User: The target is a bacterial four-helix bundle protein: MQKFDLEDRTTEFAKRVIRLCKAVPKNSMNNRLIGQVVGSAGSVGANYREANDSLGKKDFVHRLKISRKESKEAIHWLELIAEANPELKTRMNDLFNEAKELRNILSAIIKKVEK

The starting design is a 68-residue minibinder: SLKQDLKKGINFYVDIIKSDSYTLAEKRKAYIRLIKAIWTLEALADEEDQEFIKKVKKQLPALKKEVQ

Backbone model:
Amino acid sequence: MQKFDLEDRTTEFAKRVIRLCKAVPKNSMNNRLIGQVVGSAGSVGANYREANDSLGKKDFVHRLKISRKESKEAIHWLELIAEANPELKTRMNDLFNEAKELRNILSAIIKKVEK
Amino acid sequence: SLKQDLKKGINFYVDIIKSDSYTLAEKRKAYIRLIKAIWTLEALADEEDQEFIKKVKKQLPALKKEVQ
């Protein structure tokens, strides 16, 4: 079945986060950060998919707000990974930009639908 | 692009709802997703997208009857 909205894009975002985390050096600090960002990144798409299956506008907006919250958290954890692992920072630029773009897209949808 | 992917998806769900090849349950799910895709496209749309949106929204009353 053709996926035509953000479902595939949010899944690909989470996959890219996982690939980044495989490259992060394994130590106690980084292991904690990896766990947090993988959780947040996975939750963006999970909540977006729940929004698309919602039966009403109120539930749609509620789930999108959760997805947006998770995208904001993913940005936060990516910033911390970049601080702890400066050698990865340039490699992370496109991932940062994607996380921010997803947050902005979700905000635009929420704003439009709430009107 | 995301807007083009949304338009393709909208057309895909419209085709499902109109088709004799899908169950009522499948058509109902397609309708729910169609509505969300239209809302998403409206949020991202610029002037070039308005004709597409207008055309699909004119179909909604008939599509809704197909899934009732």

How does it sit?

Expert: Its first helix lies along the target's N-terminal stretch, M1 to L6. Its second spans target residues N52 to F60 and I105 to V113, with binder R33 forming salt bridges to target E7 and D53. All structures and binding changes here are computed predictions, not measurements.

User: With that as the template, the first candidate has I32V and W39F. I32 touches target D53 and L55; W39 rests on target K57, F60 and V113. Is it a weaker or stronger predicted partner?

Expert: Weaker, it appears, with no reliable placement. Both swaps shrink hydrophobic side chains, so lost packing is plausible.

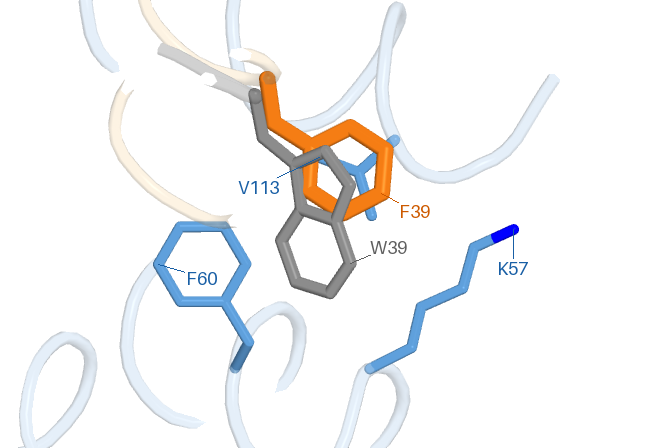
W39F near target K57, F60 and V113, with the old side chain gray, the new one orange and target residues blue. Each close-up shows one of several predicted models, with close polar atoms joined by dashes; the description keeps to bonds found in a majority of the models.

User: I10 has no stable contact, and F12 touches target M1 and Q2. Do I10V and F12A leave predicted affinity intact?

Expert: Yes, about intact. A12 only grazes target Q2, while binder Y13 gains a hydrogen bond to Q2's backbone. The ring seems dispensable, and the template stays.

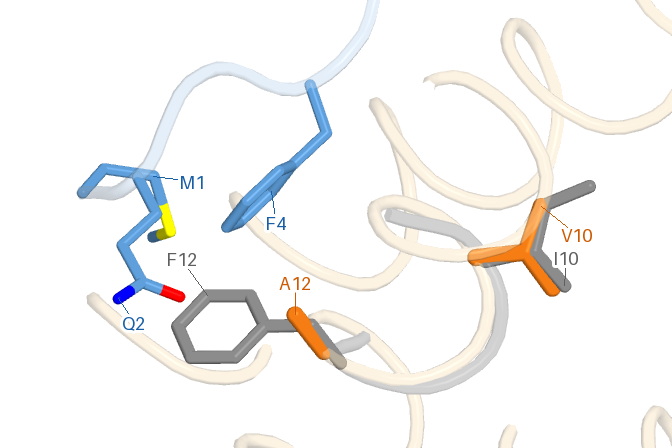
F12A and I10V, with target M1, Q2 and F4.

User: Next come L6N, Y13M and K36L. Binder L6 touches target D5 and shares a backbone hydrogen bond with target F4. Y13 brushes target M1 and Q2. K36 lies against target N52 and F60 and hydrogen-bonds to S54's backbone. Stronger or weaker in prediction?

Expert: Much weaker, it seems, with no settled pose. Leucine cannot replace lysine's side-chain hydrogen bond, though the other swaps may share the blame.

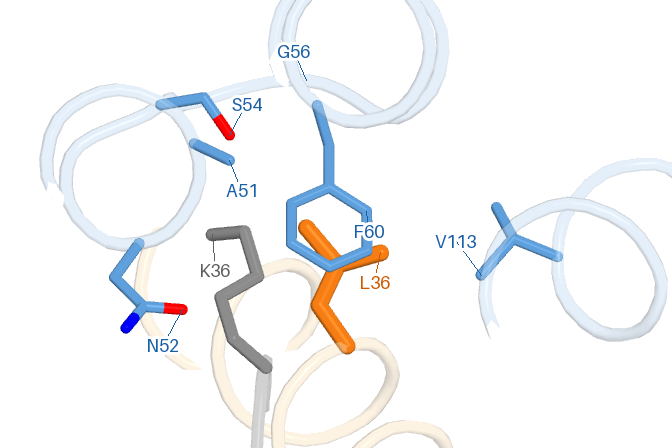
K36L, with target N52, S54 and F60.

User: I10V, R33Q and W39G alter the noncontacting I10, the salt-bridging R33 and the ring on target F60. Is the modelled hold tighter?

Expert: Seemingly not; it loosens greatly, and the placement is uncertain. I10V was tolerated earlier, so losing the charge or the ring is the likelier cause.

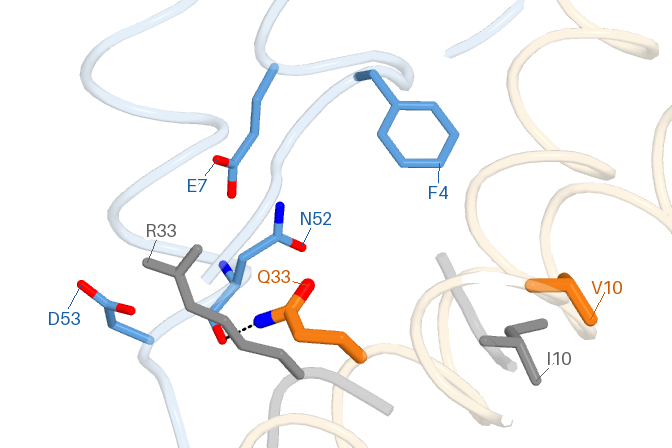
R33Q and I10V, with target E7, N52 and D53.

User: Categorise the predicted effect of I10L with A43F. I10 makes no lasting contact, while A43 sits against target I109 and K112.

Expert: Strongly affinity-reducing, with no dependable pose. Phenylalanine may be too bulky where alanine fits against the target helix.

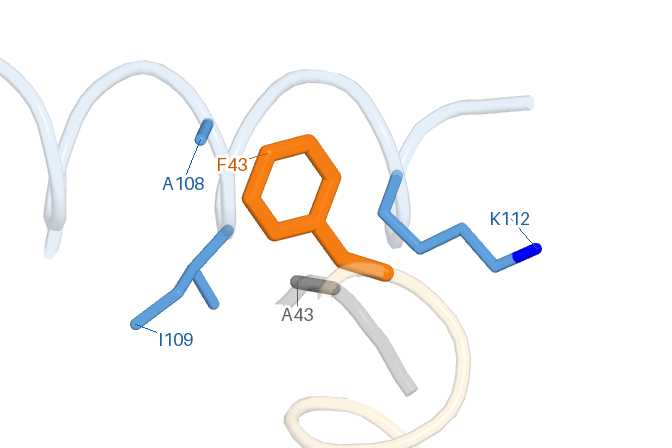
A43F, with target A108, I109 and K112.

User: F12 touches target M1 and Q2, R33 pairs with target E7 and D53, and E42 skims target K112. Is predicted binding impaired by F12L, R33Y and E42D?

Expert: No, it's preserved, and the template stays. L12 meets target F4, and D42 meets K112. Y33 touches target M1 and K3 and hydrogen-bonds to K3 and D53, perhaps offsetting the lost salt bridges.

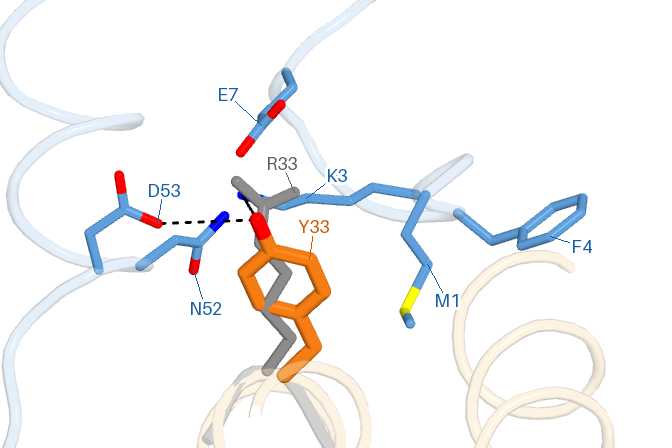
R33Y, with target M1, K3, E7 and D53.

User: Binder L2 nestles against target D5, L6 and I105, and G9 grazes target F4. Do L2K and G9A make a weaker or stronger predicted partner?

Expert: Far weaker, it appears, without a trustworthy pose. A charge may suit that partly hydrophobic patch poorly, or alanine may crowd target F4.

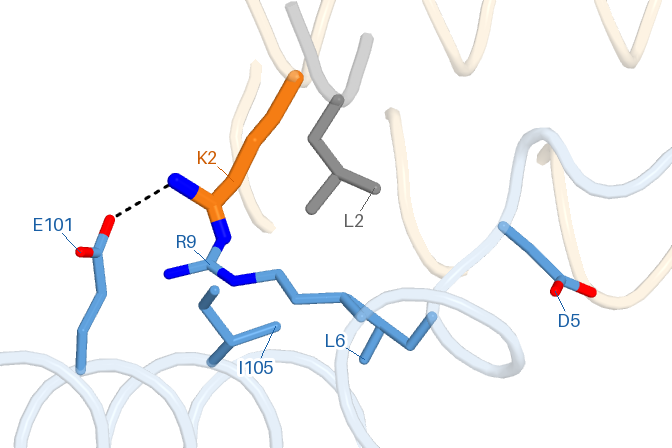
L2K, with target D5, L6 and I105.

User: Binder D5 touches target F4, and W39 covers target K57, F60 and V113. Do D5L and W39D leave computed affinity intact?

Expert: No, it drops sharply, and no clear pose emerges. Aspartate is probably a poor cover for F60 and V113, though its effect is not isolated.

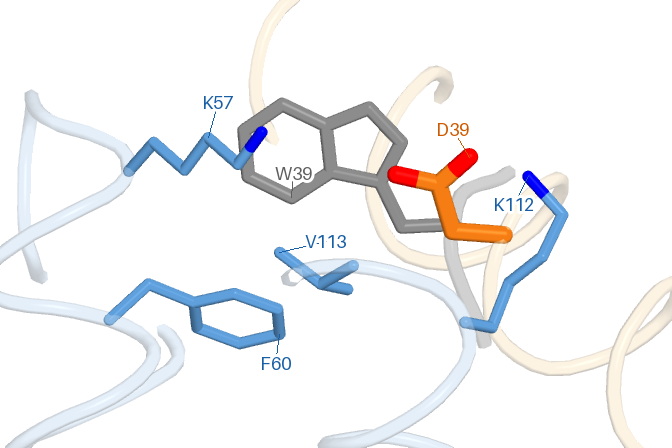
W39D, with target K57, F60 and V113.

User: Consider L2F, D5R and A62E. L2 meets target D5, L6 and I105, binder D5 meets target F4, and A62 has no regular contact. Would predicted binding be stronger or weaker?

Expert: Neither; it seems equivalent, so nothing carries forward. F2 keeps target D5 and L6 but loses I105, R5 hydrogen-bonds to target K3's backbone, and E62 stays clear. Gains and losses may cancel.

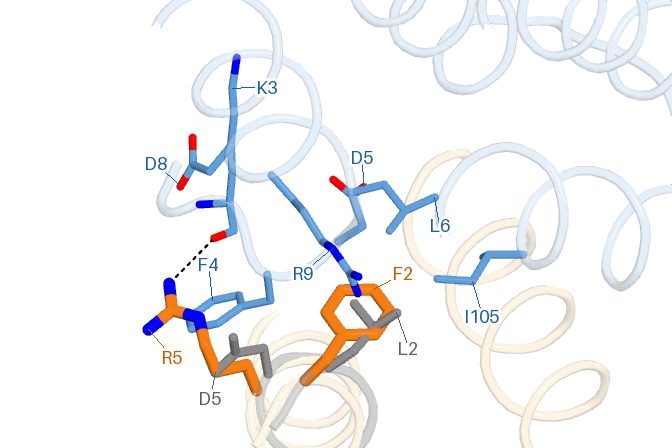
L2F and D5R, with target K3, F4, D5 and L6.

User: K29 lightly touches target D53, and A43 abuts target I109 and K112. With K29R and A43P, is the modelled grip tighter?

Expert: Seemingly not; it loosens, leaving the pose in doubt. Proline lacks a backbone NH and may distort this interface helix.

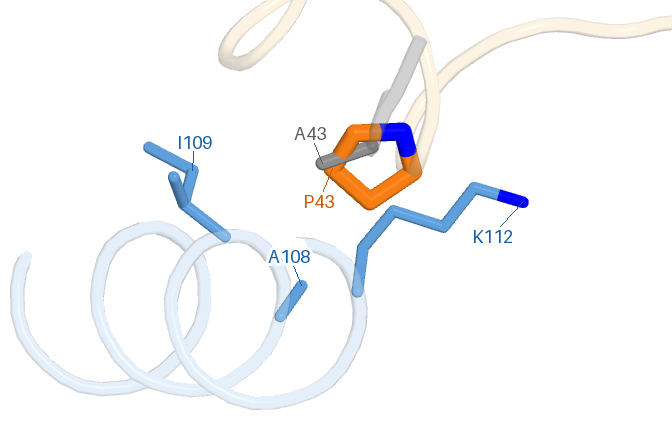
A43P, with target A108, I109 and K112.

User: Categorise the prediction for D5R with A37L. Binder D5 lies on target F4, while A37 has no consistent contact.

Expert: Strongly affinity-enhancing, and this becomes the template. R5 keeps target F4, and L37 reaches target F4 and D5. Binder R33 and K36 gain contacts with target N52, and E42 settles against target K112. D5R appeared earlier without an overall gain, so leucine's added hydrophobic packing is the likelier cause, though unproven.

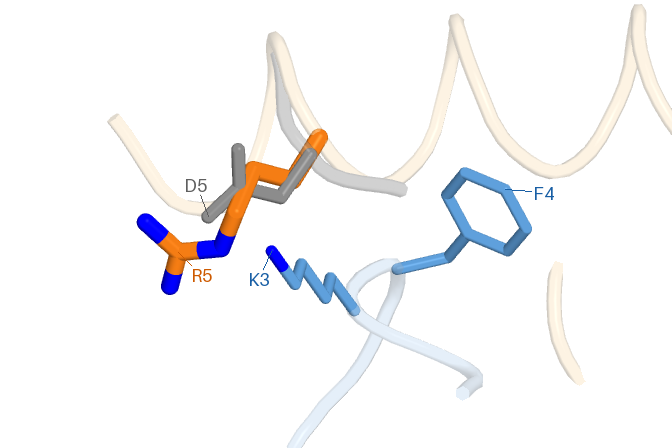
D5R, with target K3 and F4.

User: R33 now touches target N52 besides bridging to E7 and D53, and E42 rests on target K112. Is predicted binding impaired by R33K and E42F?

Expert: Yes, severely. K33 holds no stable contact, F42 scarcely reaches target K112, and binder I32 loses target L55. Charge alone seems insufficient at 33, where arginine and tyrosine offer broad, hydrogen-bonding groups. Removing the acid beside K112 may also cost.

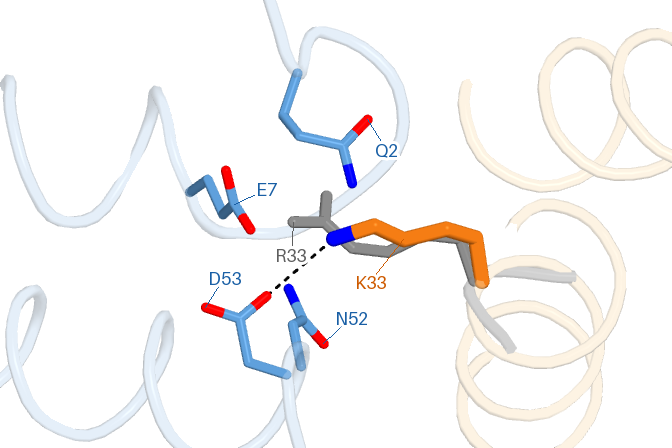
R33K, with target E7, N52 and D53.

User: Binder L6 touches target D5 and bonds to F4 through the backbone, while G9 skims that F4. Do L6A and G9Q give a weaker or stronger predicted partner?

Expert: Much weaker, it appears, with no convincing placement. Alanine offers less packing, and glutamine may fill space that target F4 needs.

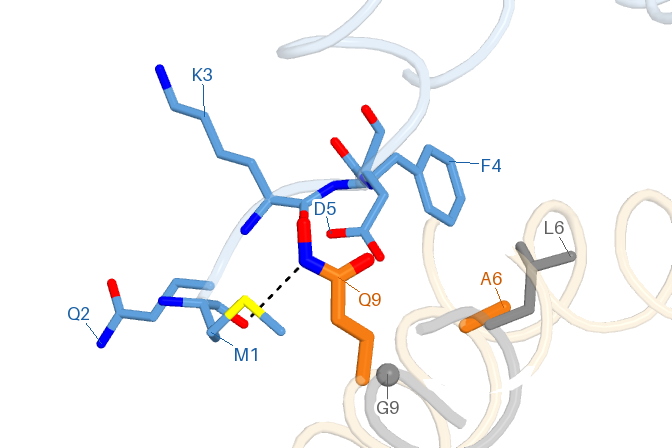
G9Q and L6A, with target K3, F4 and D5.

User: L6V and L44P change that same binder L6 and the leucine on target I105. Is expected affinity intact?

Expert: No, it falls steeply, and the pose is unresolved. Valine and proline both favor helices less than leucine, so either could unsettle the binding face.

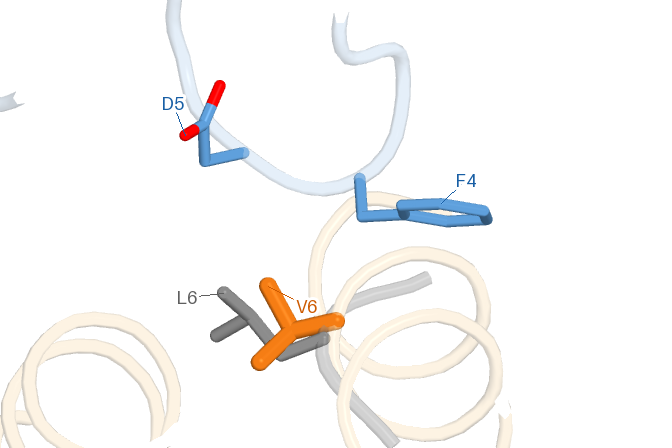
L6V, with target F4 and D5.

User: Now take R33Y, L37R and A43F. R33 engages target E7, N52 and D53, L37 covers target F4 and D5, and A43 meets target I109 and K112. Stronger or weaker in prediction?

Expert: Far weaker, it seems, with no firm pose. R33Y was tolerated on the earlier template, so charge at 37 or bulk at 43 is more suspect.

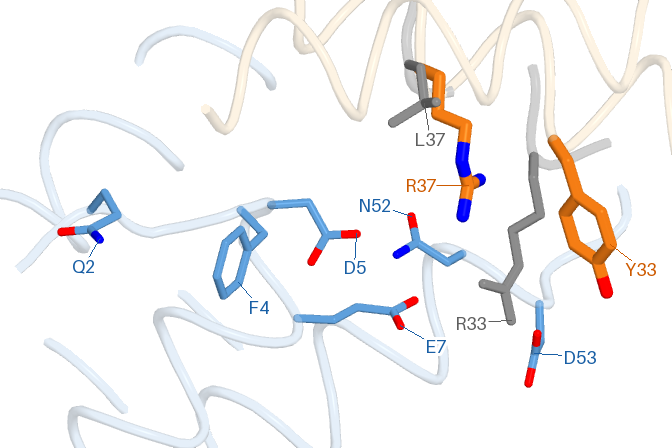
R33Y and L37R, with target F4, D5, E7 and D53.

User: L2 touches target D5, L6 and I105, I16 has no persistent contact, and I32 touches target L55. Do L2F, I16K and I32R tighten the predicted hold?

Expert: Seemingly yes, by a lot, making this the template. F2 keeps target D5 and L6, K16 stays clear, and R32 lies on target L55. Binder R33 loses its bridge to target D53. These contacts don't explain the gain, and no swap is isolated.

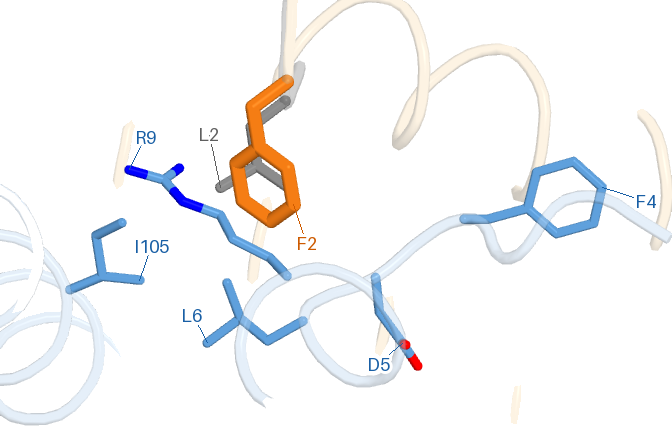
L2F, with target D5, L6 and I105.

User: Which design is best overall?

Expert: That last one, carrying L2F, D5R, I16K, I32R and A37L. Its modelled interface is confident, and its predicted binding is far better than the start's: SFKQRLKKGINFYVDKIKSDSYTLAEKRKAYRRLIKLIWTLEALADEEDQEFIKKVKKQLPALKKEVQ

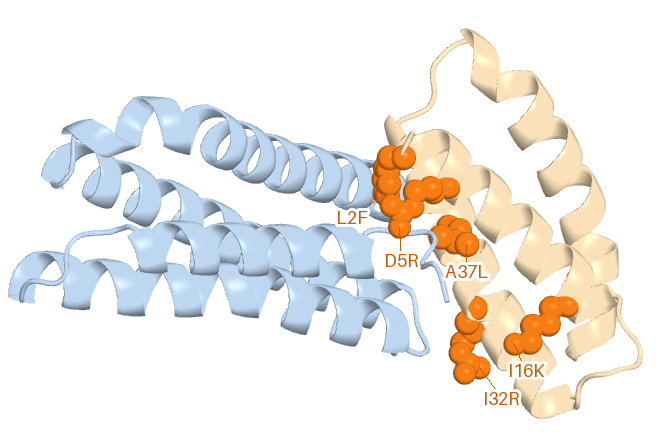
The final complex, with the target pale blue, the binder pale orange and changed side chains as orange spheres.

User: What does this target want from a binder?

Expert: The predictions favor hydrophobic cover for two patches. Around target F4, D5 and L6, that comes from binder F2, L6, F12 and L37, though F12 looks replaceable. Across target F60, I105, I109 and V113, it comes from a large W39, a small A43, T40 and L44.

They also favor polar partners alongside. Binder R5 pairs with target D8, R33 with target E7, and E42 with target K112, while K36 hydrogen-bonds to the backbone of target N52 and S54. Binder R32 rests on target L55, and tyrosine may serve at 33.

On the binder, they argue against shrinking 6 or 39, enlarging 9 or 43, putting lysine at 2 or 33, replacing K36 with leucine or L37 with arginine, and placing proline in the second helix. Every candidate combines swaps, so each of these preferences is an inference.